The target is extracellular globin-1 from earthworms (Lumbricina), possibly a single domain of it.

Target sequence: ECLVTEGLKVKLQWASAFGHAHQRVAFGLELWKGILREHPEIKAPFSRVRGDNIYSPQFGAHSQRVLSGLDITISMLDTPDMLAAQLAHLKVQHVERNLKPEFFDIFLKHLLHVLGDRLGTHFDFGAWHDCVDQIIDGIKDI

Starting nanobody, numbered sequentially rather than by an antibody scheme: QVQLVETGGGLVQPGGSLRLSCTASGFDFEFDILTWYRQAPGKQRELVAVIFGESGNRNYTDSVRGRFTISRDNTKNMVYLQMNSLKPEDTAVYYCNVLTSRSWGQGTQVTVSS

Backbone model:
């Protein structure tokens, strides 16, 4: 479970790691490079956003939309009723898009890799694991 | 079905050493993030160590840094925790976790007392 103290740590570390403007674009590129290096087959579901070229403007916009949804969700970690509403909304969106449940675990793994890389020894893996697990469980419909 | 089995726990004197092992079955964790957690009586489960799949980078909670070492053997689907200079406050049930398996084992008891 994501404890209140863990949620606060996640918020602080996210702000540091995700940054602003071009830093956010770089974050997205590193994330999707990792995902597609391990799982090249994931390109197919993203053809409409140019998943064939992660450097394209179309994919850049897609990448930022995904990360902005995460950013919004992280902002709600200390407001449980709003978080629950946000997760319910995201769950419906992902069911409607027919996204496979295993993709969320792959996404989480690579997100934690990028965060660990950016934050180094200060990265609070335990807090992130607990809090992102709660987010993923709230979105994943199995 | 993924199953995680922790072994290697036991009773040891302060200053002693133990090596914990975790075997995964039904799941290949070659590029996964592998962790050891522990839970002492009356406390919440806490992270002890993490090893990242791609980079091989390792990180530790402050109380064990310099004393514990996490490692992995991908050919055997095993993760290890070498525990040196053990202290009574290290007494806990130790659990391994493979991030994408979303599974936990039953844990292995480590008791450090004179």
């Amino acid at each position: 479970e994501c404890l209140v103290t863990e949620g606060l740590k996640v918020k602080l570390q996210w702000a540091s790691a995700f940054g602003h403007a071009h830093q956010r674009v770089a974050f997205g590129l590193e994330l999707w490079k990792g995902i597609l290096r391990e799982h090249p087959e994931i390109k197919a579901p993203f053809s409409r956003v140019r998943g064939d070229n992660i450097y394209s403007p179309q994919f850049g916009a897609h990448s930022q939309r995904v990360l902005s949804g995460l950013d919004i969700t992280i902002s709600m970690l200390d407001t449980p009723d709003m978080l629950a509403a946000q997760l319910a909304h995201l769950k419906v969106q992902h069911v409607e898009r027919n996204l496979k449940p295993e993709f969320f675990d792959i996404f989480l793994k690579h997100l934690l890799h990028v965060l660990g890389d950016r934050l180094g020894t200060h990265f609070d893996f335990g807090a992130w694991h607990d809090c992102v697990d709660q987010i993923i469980d709230g979105i994943k419909d199995i | 079905q993924v199953q995680l089995v922790e072994t290697g726990g036991g009773l040891v004197q302060p200053g002693g050493s133990l090596r914990l092992s975790c075997t995964a079955s039904g799941f290949d964790f070659e590029f996964d993030i592998l962790t050891w957690y522990r839970q002492a009586p009356g406390k919440q489960r806490e992270l002890v160590a993490v090893i990242f799949g791609e980079s091989g980078n390792r990180n530790y909670t402050d109380s064990v840094r310099g004393r514990f070492t996490i490692s992995r053997d991908n050919t055997k689907n095993m993760v290890y925790l070498q525990m040196n200079s053990l202290k009574p406050e290290d007494t806990a049930v130790y659990y391994c976790n493979v991030l994408t398996s979303r599974s936990w084992g039953q844990g292995t008891q480590v008791t450090v007392s004179s």

All structures and binding effects here are computed, and none was measured.

What happens when the nanobody takes leucine in place of Asn57, tyrosine in place of Leu99 and arginine in place of Thr100? Asn57 grazes the target's Asp117, Leu99 rests on its Leu108, Lys109, Leu112 and His129, and Thr100 meets its Asp105 and Lys109.

Predicted affinity rises, and this design becomes the template for further mutations. Leu57 lies against target Gly116 and Gly120, Tyr99 reaches Phe125 and hydrogen-bonds to Asp133, and Arg100 forms salt bridges with Asp105, Asp133 and Asp137, taking the last two over from binder Arg102. Better packing and charge pairing probably contribute, but no single mutation can be credited.

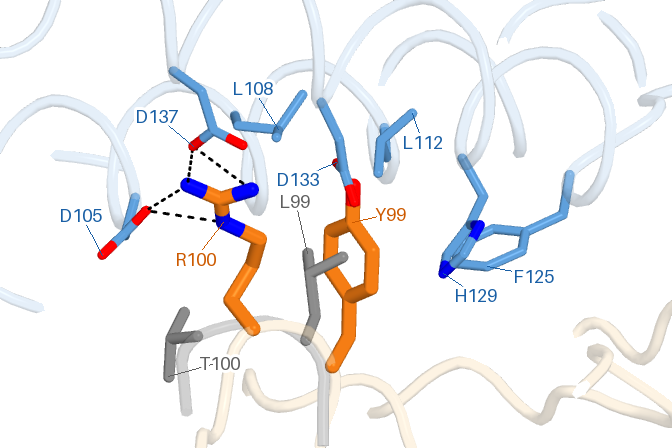
Tyrosine in place of Leu99 and arginine in place of Thr100 near target Asp105, Phe125, Asp133 and Asp137, with old side chains gray, new ones orange and target residues blue. Each close-up shows one of several predicted models, with close polar atoms joined by dashes; the discussion ignores those that don't recur across predictions.

How does the template respond to tyrosine in place of Val50, a CDR2 residue touching target Phe125?

The variant is expected to be a stronger binder and is carried forward. Tyr50 keeps that contact and hydrogen-bonds to the backbone of target Phe123. Its ring and hydroxyl likely suit a spot offering both an aromatic surface and an exposed backbone.

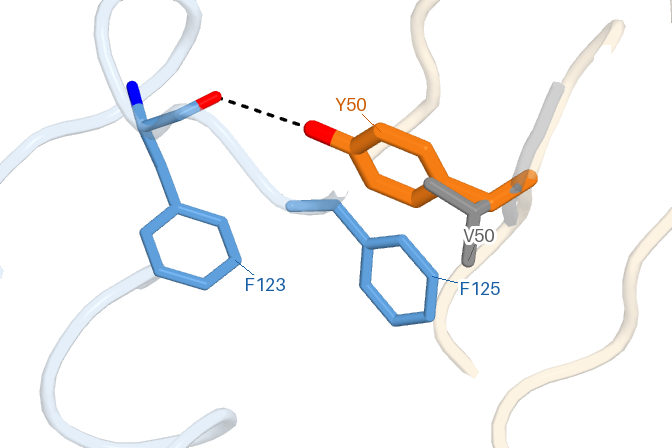
Tyrosine in place of Val50, beside target Phe123 and Phe125.

What about asparagine in place of the binder's Asp32, which pairs with target Lys109 but sits near the like-charged Glu38?

Predicted affinity hardly moves, so the template stands. Asn32 hydrogen-bonds to Lys109, and losing a repulsion may offset losing a salt bridge.

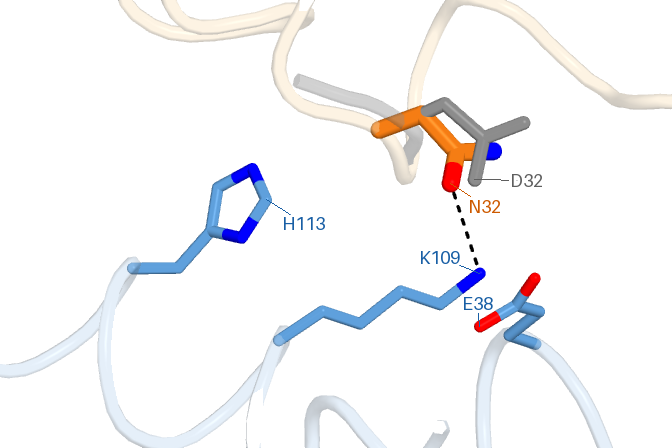
Asparagine in place of Asp32, near target Glu38 and Lys109.

Suppose the binder has isoleucine in place of Leu57 and leucine in place of Tyr99. What follows, given that Leu57 covers target Gly116, Gly120 and Thr121, and Tyr99 bonds to Asp133?

The pair is predicted to weaken binding greatly and is dropped. Ile57 touches only target Asp117, while Leu99 keeps most of the packing but loses Asp133. A differently branched side chain or the missing hydroxyl could be responsible.

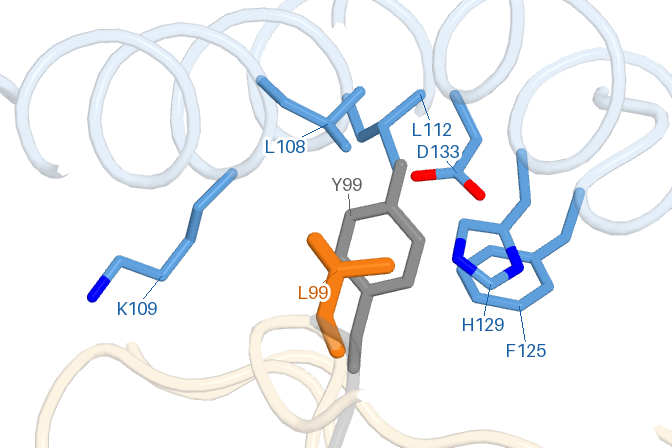
Leucine in place of Tyr99, among target Leu108, Leu112, Phe125, His129 and Asp133.

What comes of glutamine in place of the binder's Arg58, which has no lasting contact with the target?

The design is level by the score, and the template stays. Gln58 makes no steady contact either, which probably explains the indifference.

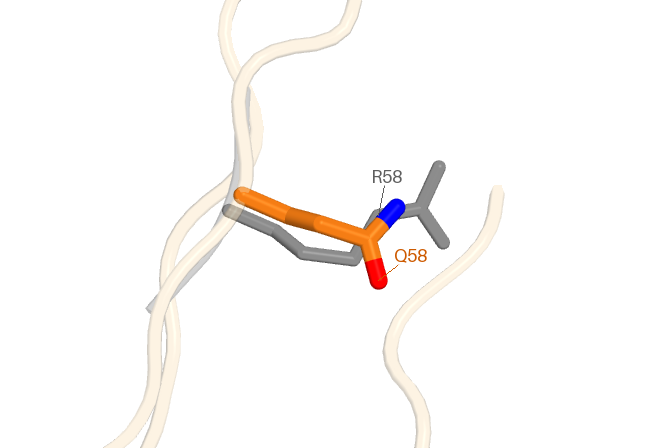
Glutamine in place of Arg58, with no target residue close enough to draw.

And threonine in place of Ser101, a CDR3 residue that also stays clear of the target?

Predicted binding is essentially unchanged, and the mutation is not kept. Thr101 likewise finds no stable partner.

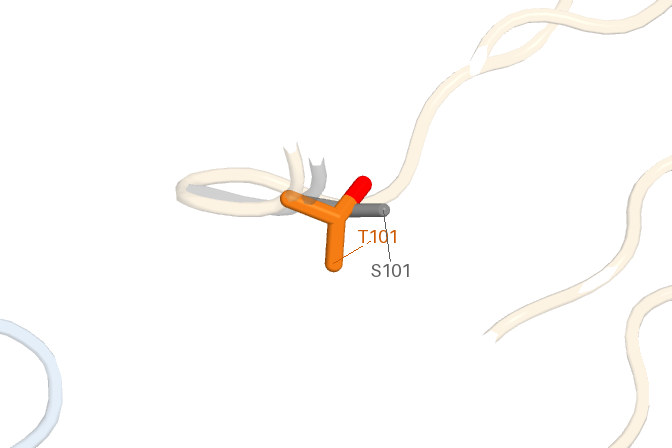
Threonine in place of Ser101, with no target residue near enough to show.

How does the binder fare with glutamine in place of Leu57, which lies over target Gly116, Gly120 and Thr121?

Predicted affinity falls sharply, so leucine stays. Gln57 retains Gly116 and hydrogen-bonds to Asp117 but leaves the other two, and binder Tyr50 loses its backbone bond. Glycines leave a surface open to close packing, and leucine seems to fit it in a way that a polar amide cannot.

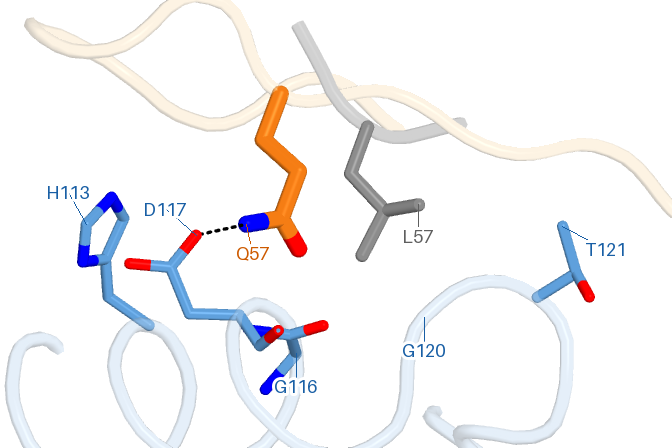
Glutamine in place of Leu57, near target Gly116, Asp117, Gly120 and Thr121.

The next round puts glycine in place of Asp32, valine in place of Tyr50 and phenylalanine in place of Tyr99. These binder residues bond to target Lys109, the Phe123 backbone and Asp133, respectively. What is the result?

The variant is inferior by the score and is set aside. Gly32 has no steady partner, while Val50 and Phe99 still pack but make no hydrogen bonds. Reversing the earlier gain at position 50 plausibly explains part of the loss.

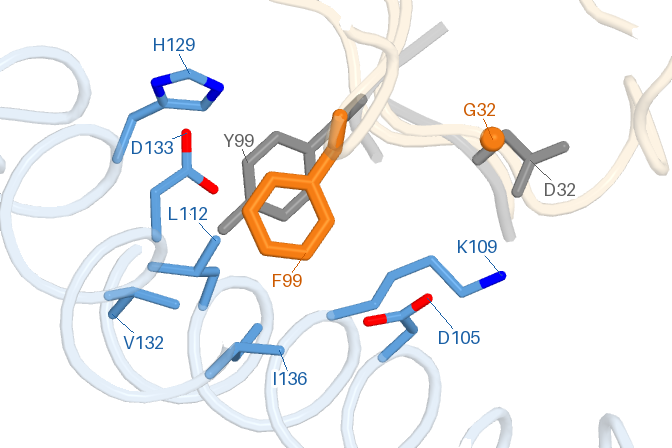
Phenylalanine in place of Tyr99 and glycine in place of Asp32, near target Lys109, Leu112, His129 and Asp133.

What if asparagine in place of Asp32 is combined with threonine in place of Ser101? In the template, Asp32 lies by target Lys109 and Glu38, and Ser101 has no steady contact.

Together they are predicted to strengthen binding, giving a new template. Asn32 again hydrogen-bonds to Lys109, Thr101 remains free, and binder Tyr50 adds packing against target Phe123. The contacts do not explain why the pair helps when neither mutation did alone.

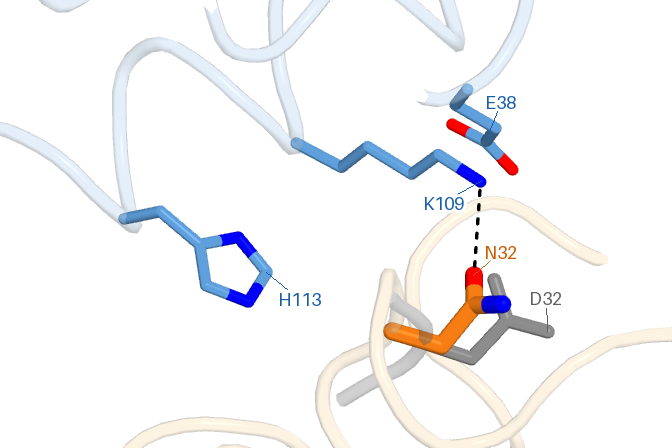
Asparagine in place of Asp32, with target Glu38, Lys109 and His113.

What is the effect of phenylalanine in place of both Glu54 and Tyr99, binder residues that bond to target Arg37 and Asp133, respectively?

This design is expected to be a much weaker binder and is discarded. Phe54 settles against target Arg37, His110 and His113, but the salt bridges to Arg37 from binder positions 54 and 30 both vanish. Phe99 loses Asp133 and Phe125. The added packing apparently cannot repay these losses.

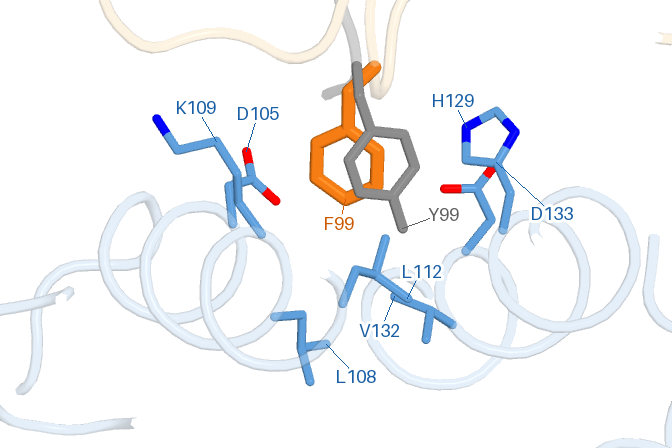
Phenylalanine in place of Tyr99, near target Leu108, Leu112, His129 and Asp133.

How about tyrosine in place of Asn32, which bonds to target Lys109, with asparagine in place of Arg100, which pairs with target Asp105, Asp133 and Asp137?

Predicted affinity falls steeply, and the template is retained. Tyr32 merely leans on Lys109, Asn100 bonds only to Asp105, and binder Tyr99 loses Asp133. A short, neutral side chain probably serves this acidic patch poorly, though Tyr32 may share the blame.

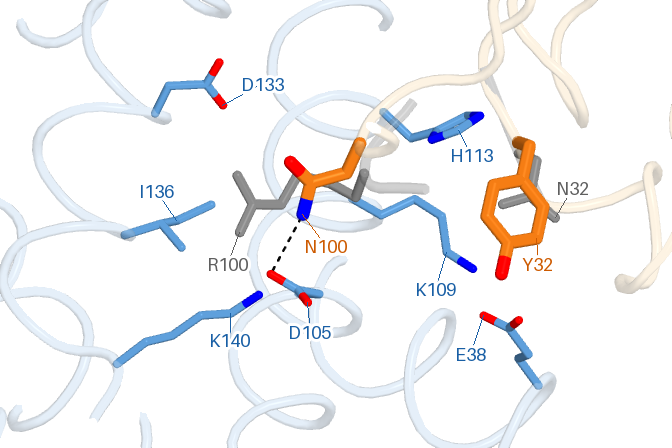
Asparagine in place of Arg100 and tyrosine in place of Asn32, near target Asp105, Lys109 and Asp133.

Consider aspartate in place of Phe31, tyrosine in place of Ile33 and asparagine in place of Phe52. Phe31 touches target Arg37, Glu38 and His110, while the other two share its Leu112 and His113. How does the binder respond?

It is far inferior by the score and goes no further. No reliable pose emerges, so new contacts cannot be described. Trading two aromatic rings for small polar groups may remove too much packing.

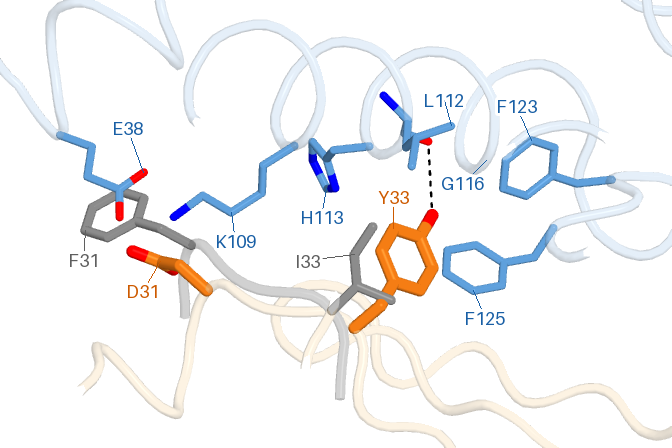
Tyrosine in place of Ile33 and aspartate in place of Phe31, near target Glu38, Leu112, His113 and Phe125.

What does leucine in place of Phe52 do alone, where the binder's ring meets target Leu112, His113 and Phe123?

It is predicted to weaken binding, so phenylalanine remains. Leu52 reaches only His113, suggesting that this site needs the ring's breadth as well as its nonpolar character.

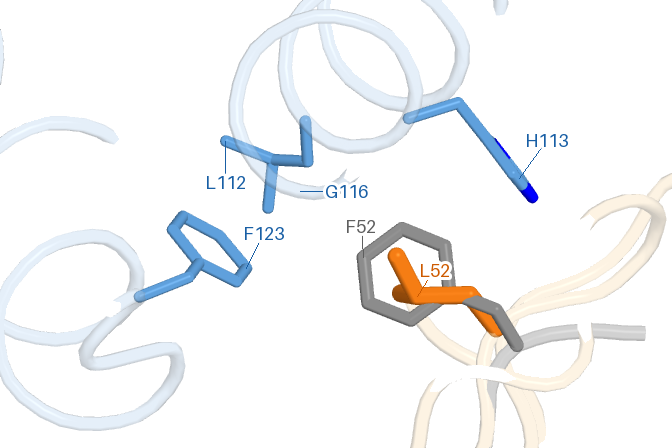
Leucine in place of Phe52, beside target Leu112, His113 and Phe123.

What happens with leucine in place of Ile33, tyrosine in place of Phe52 and valine in place of Arg100? The first two binder residues contact target Leu112 and His113, and the third holds the three aspartates.

A much weaker binder is expected, and the template is unchanged. The modelled pose is too uncertain to interpret, although valine could not supply arginine's salt bridges.

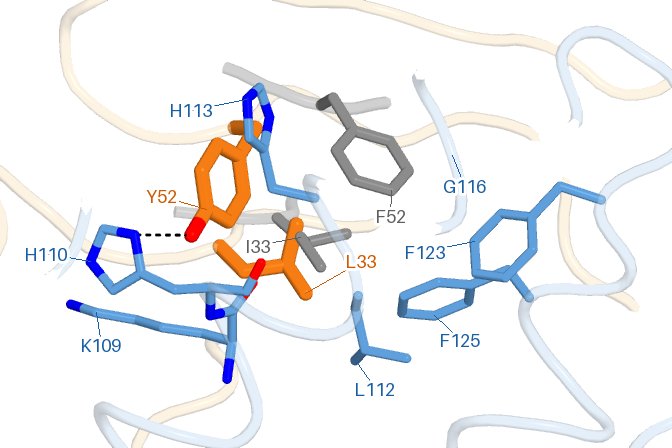
Tyrosine in place of Phe52 and leucine in place of Ile33, near target Leu112, His113, Phe123 and Phe125.

And with tyrosine in place of both Phe52, by target Phe123, and Arg100, by the target's aspartates?

Predicted affinity again falls a long way, with no dependable pose, and neither mutation is kept. The lost charge or an ill-fitting hydroxyl at position 52 could be the cause.

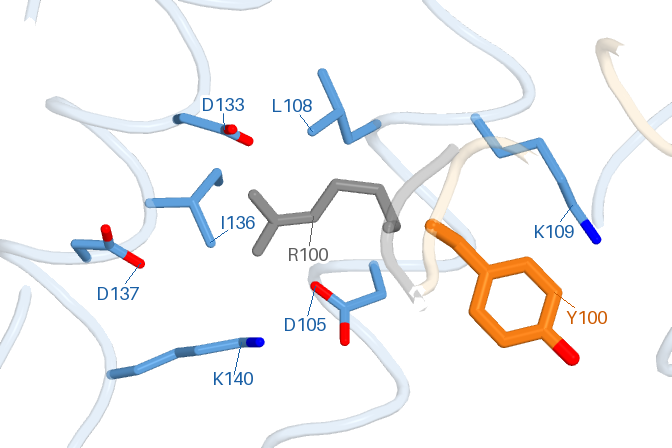
Tyrosine in place of Arg100, near target Asp105, Asp133 and Asp137.

What follows from tyrosine in place of Phe31, isoleucine in place of Leu57 and asparagine in place of Arg100? These binder residues currently meet the target around Arg37, Gly120 and Asp133, respectively.

The combination is predicted to weaken binding severely and is dropped. Tyr31 keeps only target Glu38, Ile57 shifts to Asp117, and Asn100 holds only Asp105. Thinner contact at all three sites is the likely reason.

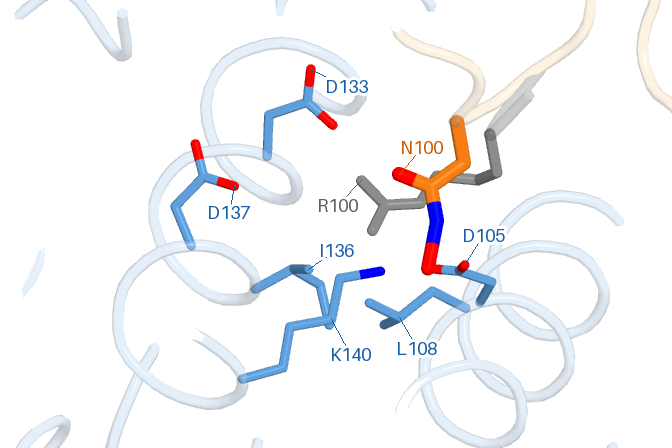
Asparagine in place of Arg100, near target Asp105, Asp133 and Asp137.

The best design overall comes from the ninth round and carries Asn32, Tyr50, Leu57, Tyr99, Arg100 and Thr101. Its modelled interface is confident, and it is expected to be a far stronger binder than the starting nanobody.

Its sequence: QVQLVETGGGLVQPGGSLRLSCTASGFDFEFNILTWYRQAPGKQRELVAYIFGESGLRNYTDSVRGRFTISRDNTKNMVYLQMNSLKPEDTAVYYCNVYRTRSWGQGTQVTVSS

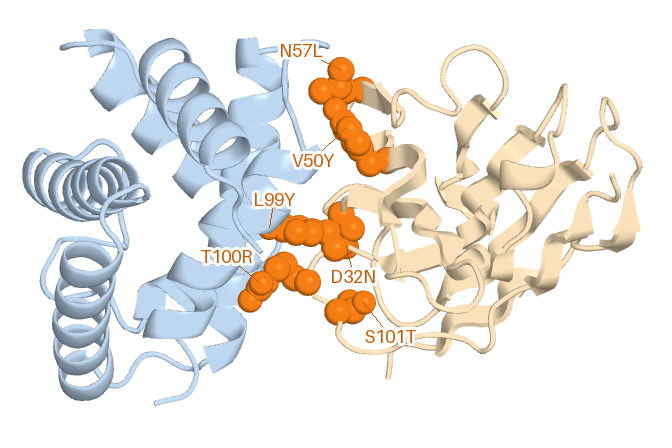
The whole final complex, with the target pale blue, the binder pale orange and side chains that differ from the start as orange spheres.

The predictions favor a binder that covers the target's Leu112, His113, Phe123 and Phe125 with nonpolar and aromatic side chains and satisfies the charges around them. Single mutations support tyrosine at binder position 50 for the Phe123 backbone, phenylalanine at 52 for packing, and leucine at 57 for the glycine-rich surface. Combined mutations suggest tyrosine at 99 for target Asp133, arginine at 100 for the aspartate cluster, glutamate at 54 for Arg37, and keeping Phe31 and Ile33. Asn32 and Thr101 help only as a pair, while position 58 tolerates glutamine. The changes to avoid are glutamine at 57, leucine at 52 and, less certainly, isoleucine at 57, losing the hydroxyl at 99 or removing the positive charge at 100.